Nanobody design against GrdX from Lactobacillales

The surface of GrdX covered by this nanobody was mostly helical, with acidic and hydrophobic side chains lying close together and a few loop residues alongside. Every structure and binding outcome described here was predicted by computation, and none was measured.

Target sequence, possibly a single domain of the protein: MQIISNNPMVKEQITQQPVIFIDGSYGDVLIEVKRLIVDDHHVLLSHPLSGSIKPNETFYKSILITTTQQSQIDMESLDLIDQALNTYEKFNRNFKTPNWPERVLEDFATIDLDLLESTLQRIRFSPEISVD

Starting nanobody: QVQLVESGGGLVRTGGSLRLSCAASGSLSSLNVRKWYRQAPGLQREWIATISSFAKTRYASSVEGRFTGSRENEETVYLYLNNLEPEDTAVYYCEVFNFDTIEYYWGQGTQVTVSS

Predicted starting complex, target first:
Amino acid sequence: MQIISNNPMVKEQITQQPVIFIDGSYGDVLIEVKRLIVDDHHVLLSHPLSGSIKPNETFYKSILITTTQQSQIDMESLDLIDQALNTYEKFNRNFKTPNWPERVLEDFATIDLDLLESTLQRIRFSPEISVD
Amino acid sequence: QVQLVESGGGLVRTGGSLRLSCAASGSLSSLNVRKWYRQAPGLQREWIATISSFAKTRYASSVEGRFTGSRENEETVYLYLNNLEPEDTAVYYCEVFNFDTIEYYWGQGTQVTVSS
């Protein structure tokens, strides 16, 4: 499995999985993940939205996908990433992202890393989940 | 509104140990980042530990290996101070970042004094 992320804490601290760093916005992460699903037939292993955190408020997102490619597009992954992009665009049109100070950005980066590592632990202890 | 209360400070000899507690009350999100800072007299406040909502702790290099943070639940975290040195003498503060409201709260601090 591999990680697509714009979070510098993930780039620095995750050593057990490949991290593809996106020097861009949350939206840029979502766009790249959609490309990987559509063009390269990778499968989502984590949710592209961060639960209770509104997508216009945090700058950082890390998304877990397979390293293996399917023969065809995984339609559940495509549906999820499209819904996430629509939600992201809706929130960013209706609410401006605050100009957060560095400390707040670090705390958003911390929670993104925390969510990612919680997902990695769940997959490692659930051997029925394919990680190929 | 969130209120934080630090406790567990006191006077201890060099090489001793203490457990600090940070208890939160009020409208706290399950997604909250707890941090420990300390401030010695005449010095700037220093970050020493971060305790995330789910699983991870991070430490400043000055305390790594000696201090251990843990989370009991969404409301309460601990900081275990081991092998204390006189340079660890400070007021220790807990901070919470509450993600639902995008707000920060601080306690009043707890004094740790390490004697030679």

Residues are numbered sequentially along each chain, without an antibody numbering scheme. In the starting model, the nanobody's CDR2 lay against target Asp114, while its CDR1 and CDR3 covered the stretch from target Arg103 to Ile111. Each candidate carried one substitution in the nanobody and was compared with the parent sequence, meaning the best design up to that point.

1. Ile102→Tyr was evaluated for its effect on predicted binding, and the call was unfavorable. This CDR3 isoleucine had packed against target Trp100 and Phe108. Tyrosine kept Phe108 and hydrogen-bonded to target Glu57 but lost Trp100, suggesting that the new polar contact did not make up for the hydrophobic one.

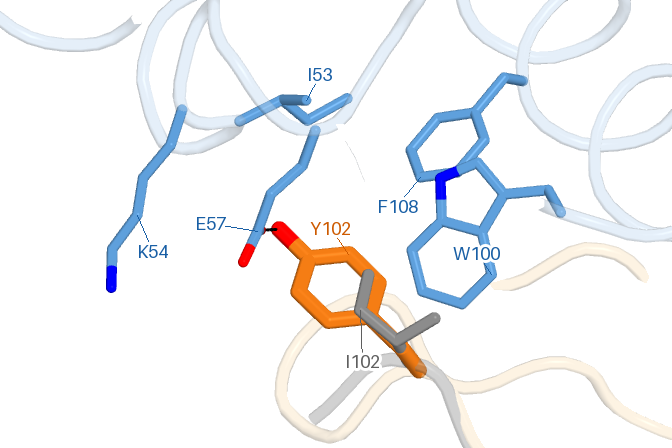
Ile102→Tyr near target Glu57, Trp100 and Phe108, with the old side chain in gray, the new one in orange and target residues in blue. Throughout, dashed lines are the polar contacts of just the one model drawn; a bond that most other predictions lack is treated as absent in the text.

2. Against the target, the Ser52→Asp variant was predicted to perform worse than the parent sequence. The CDR2 serine had packed against target Asp114 and hydrogen-bonded to it. The variant could not be placed reliably, so its contacts were unknown, although a short acidic side chain beside another carboxylate was a plausible source of trouble.

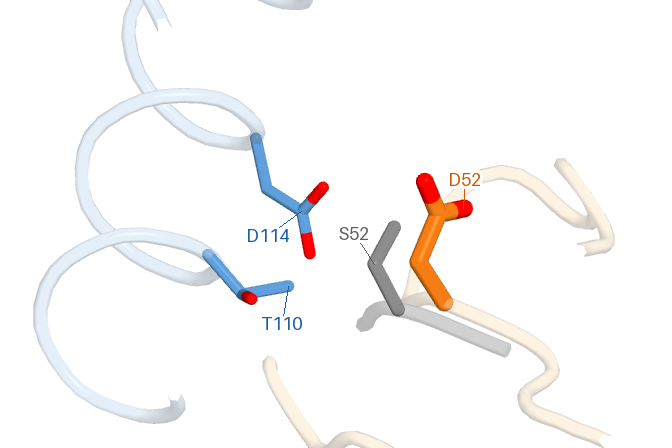
Ser52→Asp with target Thr110 and Asp114.

3. Phe54→Tyr was annotated as affinity-enhancing in the prediction. Both residues at this CDR2 position made a backbone hydrogen bond to target Asp114 and packed against Asp114 and Ser118. Tyrosine also reached target Glu117 and Gln121, and its hydroxyl may have suited this polar stretch of helix. The candidate became the parent sequence.

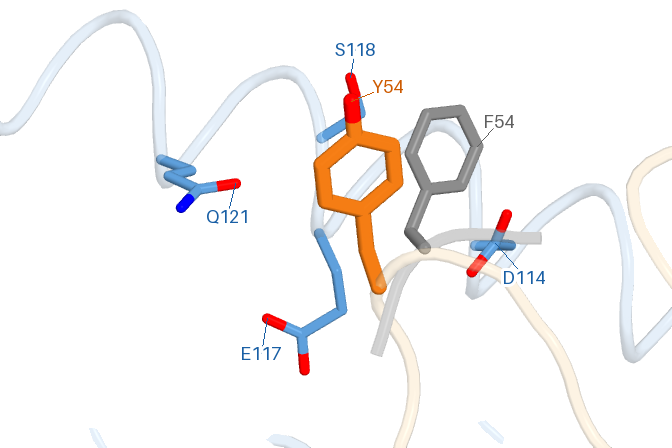
Phe54→Tyr beside target Asp114, Glu117, Ser118 and Gln121, with the old binder laid onto the new pose.

4. For Arg58→Thr, the computed binding verdict was neutral. The CDR2 arginine had hydrogen-bonded to target Thr110, whereas the shorter threonine made no lasting contact. Elsewhere, framework Tyr37 of the nanobody gained a hydrogen bond to target Arg103. The bond to Thr110 appeared dispensable, and the parent sequence was kept.

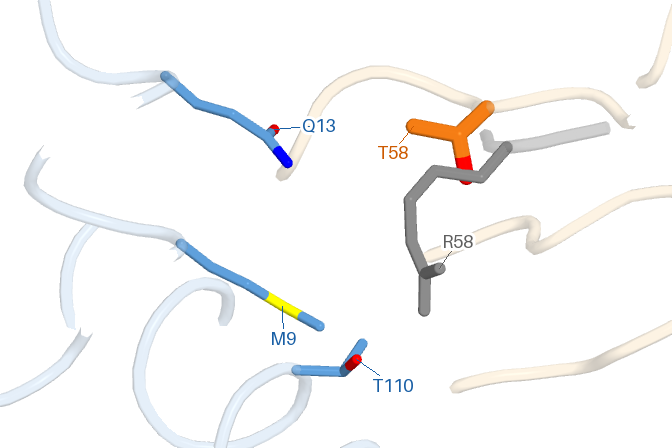
Arg58→Thr with target Met9, Gln13 and Thr110.

5. The predicted effect of Phe99→Lys on binding was neutral. This CDR3 ring had rested on target Ile53, Asp107, Phe108 and Ile111. Lysine kept both isoleucines, presumably through its aliphatic stem, and hydrogen-bonded to target Ser52. The nanobody's own Ser52 lost its hydrogen bond to target Asp114. Gains and losses seemed to balance, and Phe99 stayed.

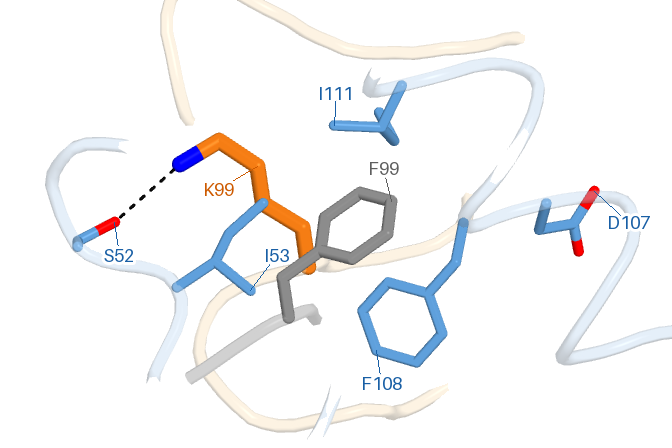
Phe99→Lys among target Ser52, Ile53, Asp107, Phe108 and Ile111.

6. With Tyr54→His, the modelled hold of the binder on the target loosened greatly. Histidine hydrogen-bonded to target Ser118 and Gln121 but gave up the tyrosine's backbone bond to Asp114 and its packing on Asp114 and Glu117. Nanobody Val33, Ser52 and Ala55 also lost packing contacts. New polar bonds, including a salt bridge from nanobody Lys56 to target Glu117, apparently could not offset this change in how CDR2 was seated.

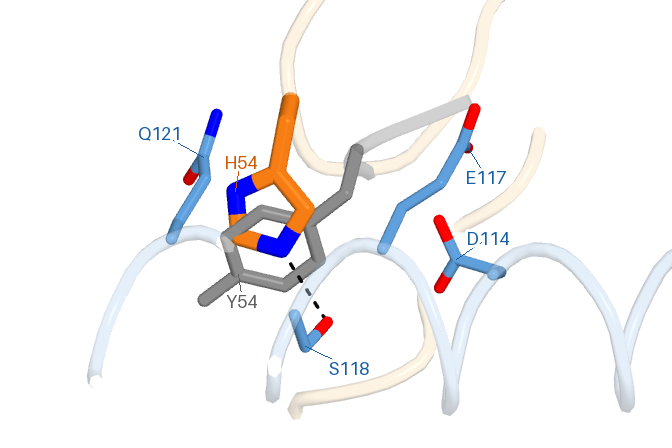
Tyr54→His beside target Asp114, Glu117, Ser118 and Gln121.

7. Phe97→Tyr was assessed for predicted binding, and the call was strongly unfavorable. The CDR3 phenylalanine had packed against target Asp107 and Phe108. Tyrosine kept Asp107 but traded Phe108 for Ile111, and nanobody Ser52 stopped packing on target Asp114. The added hydroxyl formed no hydrogen bond to the target, so it may have been a poor fit for this partly hydrophobic spot.

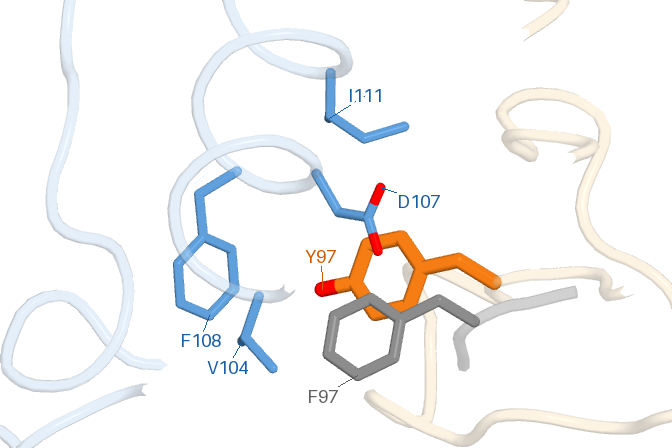
Phe97→Tyr with target Val104, Asp107, Phe108 and Ile111.

8. The Ser52→Asp variant, this time in the Tyr54 background, was predicted to perform far worse than the parent sequence. The serine had still been hydrogen-bonded to target Asp114, and the aspartate again yielded no trustworthy binding mode. The repeat strengthened the case against aspartate here without establishing the cause.

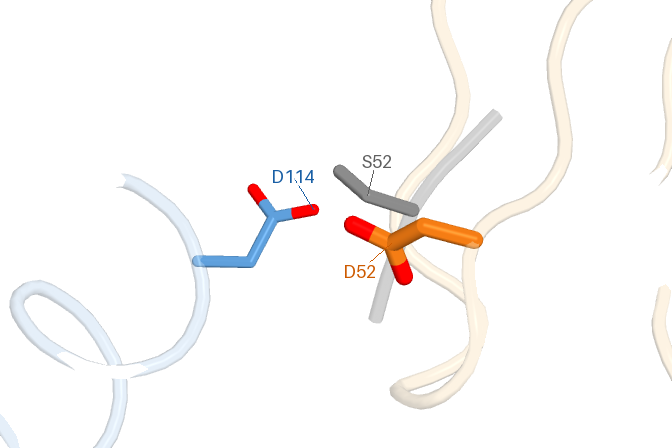
Ser52→Asp with target Asp114.

9. The computed annotation for Tyr54→Lys was affinity-neutral. Lysine retained the backbone bond and packing with target Asp114 but left Glu117, Ser118 and Gln121. Nanobody Ala55 lost contacts, while Lys56 gained a salt bridge to target Glu117. A ring was therefore not essential, and staying on Asp114 may have been what separated lysine from histidine. Tyr54 was retained.

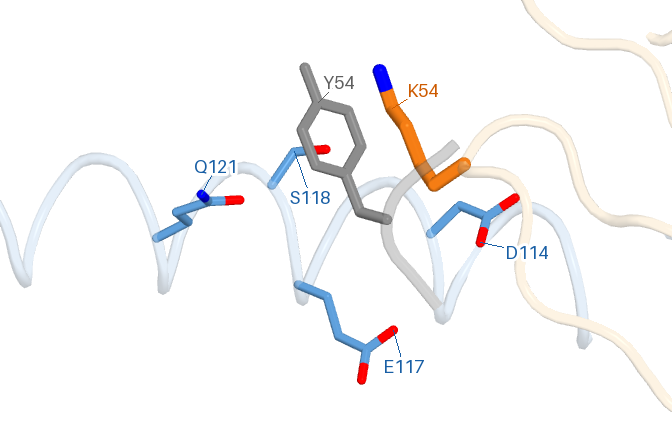
Tyr54→Lys beside target Asp114, Glu117, Ser118 and Gln121.

10. For Ser53→Arg, the predicted binding verdict was favorable. Before and after, this CDR2 position made only a backbone hydrogen bond to target Asp114. Nanobody Lys56 gained a backbone bond to target Gln13, and nanobody Ser52 lost its packing on Asp114. These contacts did not clearly explain the gain, though positive charge near an acidic helix may have helped. Arg53 joined Tyr54 in the parent sequence.

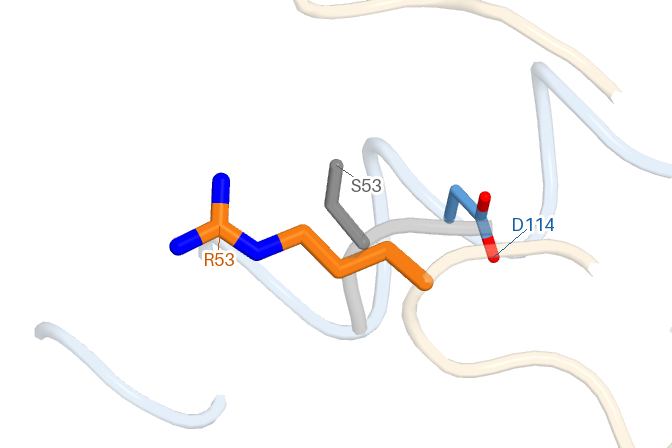
Ser53→Arg with target Asp114.

11. The effect of Ser52→Glu on modelled binding was neutral. Glutamate replaced the serine's hydrogen bond to target Asp114 with packing on Thr110 and Asp114, despite the like charges. Negative charge alone thus did not account for the aspartate results. The longer side chain may have had more freedom to position its carboxylate, or the newly added Arg53 may have compensated. The substitution was not carried forward.

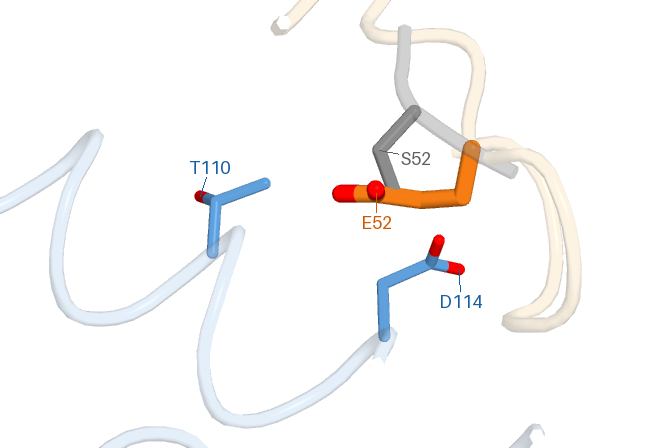
Ser52→Glu with target Thr110 and Asp114.

12. With Leu31→Val, the binder's predicted hold on the target was essentially unchanged. Both CDR1 side chains packed against target Ile111 and Leu115, so the smaller hydrophobic residue seemed sufficient. A new salt bridge from nanobody Arg58 to target Glu106 brought no evident benefit, and Leu31 stayed.

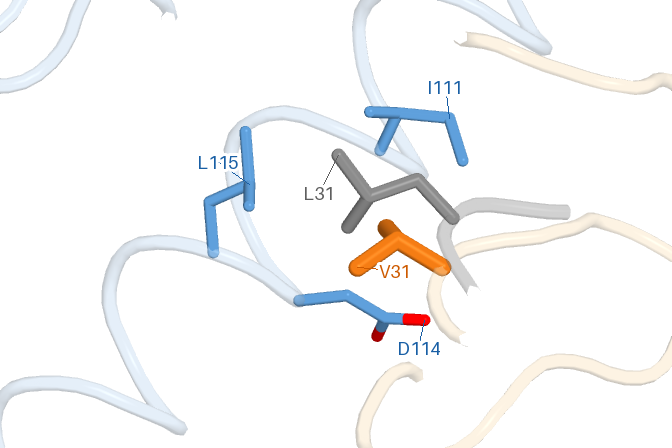
Leu31→Val near target Ile111, Asp114 and Leu115.

13. Lys35→Arg was evaluated for predicted binding, and the call was neutral. The CDR1 lysine had formed a salt bridge with target Asp107 while lying near the positive Arg103. Arginine kept that bridge and added one to target Glu106, but also packed against Arg103. The extra attraction may have been offset by this like-charge contact, and the parent sequence kept its lysine.

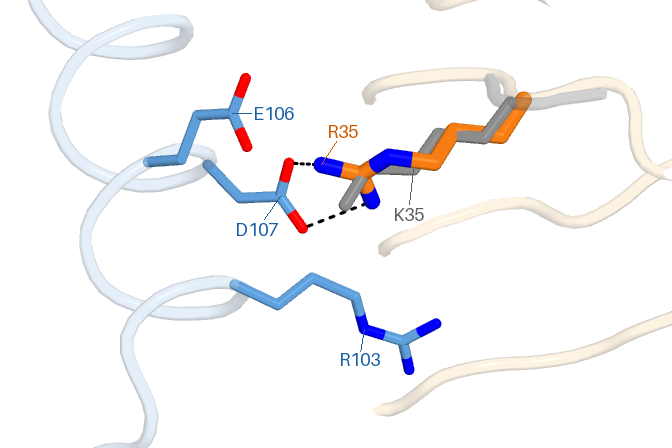
Lys35→Arg with target Arg103, Glu106 and Asp107.

14. The Arg58→Lys variant was predicted to perform on par with the parent sequence. Lysine lost the hydrogen bond to target Thr110 and only grazed Met9. Together with the threonine result, this suggested that position 58 contributed little. Arg58 remained in place.

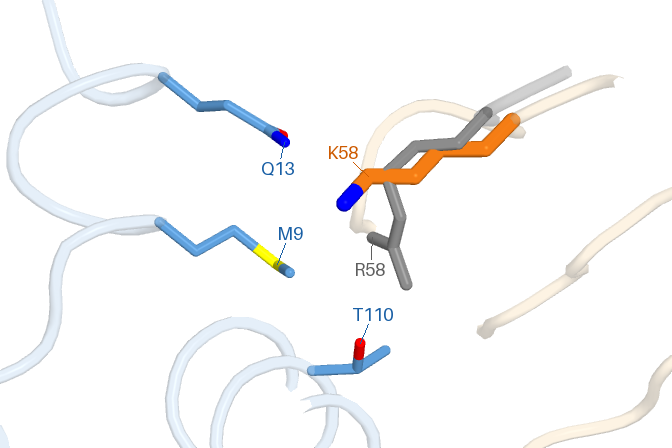
Arg58→Lys with target Met9, Gln13 and Thr110.

15. Tyr104→Ser was annotated as affinity-reducing in the prediction. The CDR3 tyrosine had packed against target Val104 and Asp107 and hydrogen-bonded to Asp107. Serine offered only a hydrogen bond to target Arg103, and nanobody Ser52 lost its bond to target Asp114. The small side chain probably could not replace a ring that both covered the helix and carried a hydroxyl to Asp107.

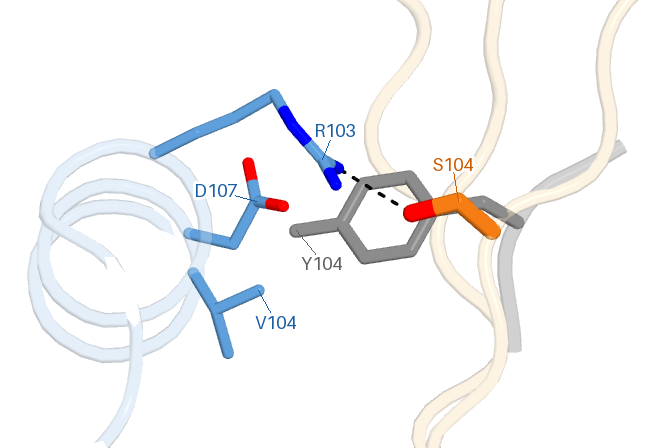
Tyr104→Ser with target Arg103, Val104 and Asp107.

16. For Ser52→Val, the computed binding verdict was favorable. Valine packed against target Asp114 where serine had hydrogen-bonded to it. Nanobody Tyr54 gained a backbone bond to target Gln121 and Leu31 reached target Ile53, while Val33 and Phe97 lost target Ile111. A compact, uncharged side chain may have seated CDR2 better than the hydrogen bond had. Val52 entered the parent sequence.

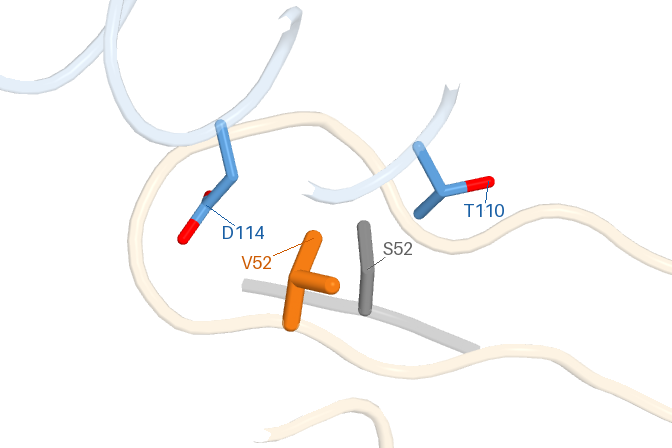
Ser52→Val with target Thr110 and Asp114.

17. The predicted effect of Glu95→Asp on binding was neutral. The CDR3 glutamate had made a salt bridge with target Arg103 while sitting near the negative Asp107. The shorter aspartate engaged neither, so an attraction and a repulsion may have been removed together. Glu95 was kept.

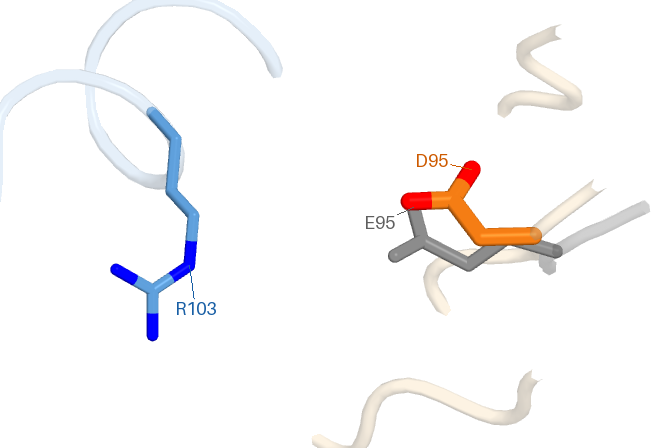
Glu95→Asp with target Arg103.

18. With Arg53→Gly, the modelled hold on the target loosened. The backbone bond to target Asp114 survived, but neighboring Tyr54 of the nanobody lost its backbone bond to target Gln121. Loss of the charge or added flexibility in CDR2 could have been responsible, and the contacts did not distinguish between them. Arg53 was retained.

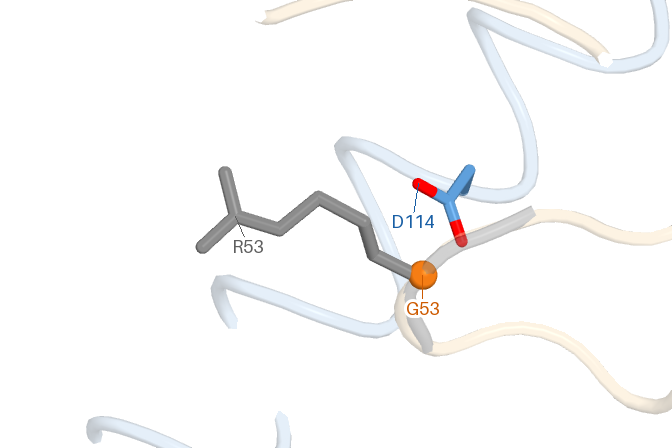
Arg53→Gly with target Asp114.

The best design overall was candidate 16, which combined Ser52→Val, Ser53→Arg and Phe54→Tyr, all in CDR2. It was predicted to bind far better than the starting nanobody, and its interface was modelled with confidence.

Final nanobody: QVQLVESGGGLVRTGGSLRLSCAASGSLSSLNVRKWYRQAPGLQREWIATIVRYAKTRYASSVEGRFTGSRENEETVYLYLNNLEPEDTAVYYCEVFNFDTIEYYWGQGTQVTVSS

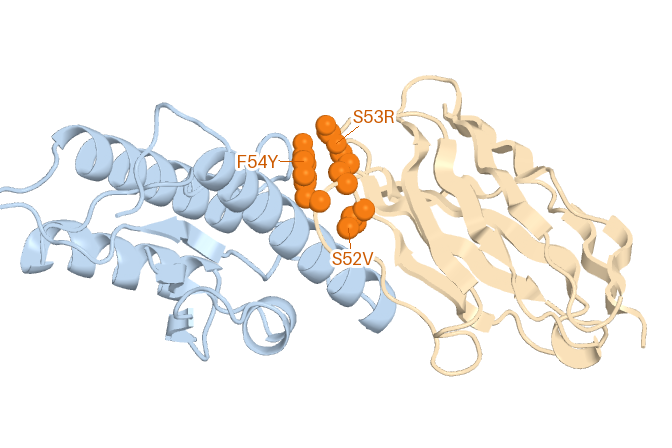
The whole final complex, with the target in pale blue, the binder in pale orange and the side chains that differ from the start as orange spheres.

The predictions favored a binder whose CDR2 backbone stayed hydrogen-bonded to target Asp114, through nanobody positions 53 to 55. Around that anchor, they preferred a compact nonpolar valine at 52, arginine over serine or glycine at 53, and tyrosine at 54, where lysine did about as well. Further along the interface, they favored phenylalanine at nanobody position 97 over target Asp107, isoleucine at 102 against target Trp100 and Phe108, and tyrosine at 104 covering target Val104 and bonding to Asp107.

Nanobody positions 31, 35, 58, 95 and 99 tolerated the substitutions tried, and extra salt bridges did not by themselves improve predicted binding. The choices the predictions disfavored were aspartate at 52, glycine at 53, histidine at 54, tyrosine at 97 or 102, and serine at 104.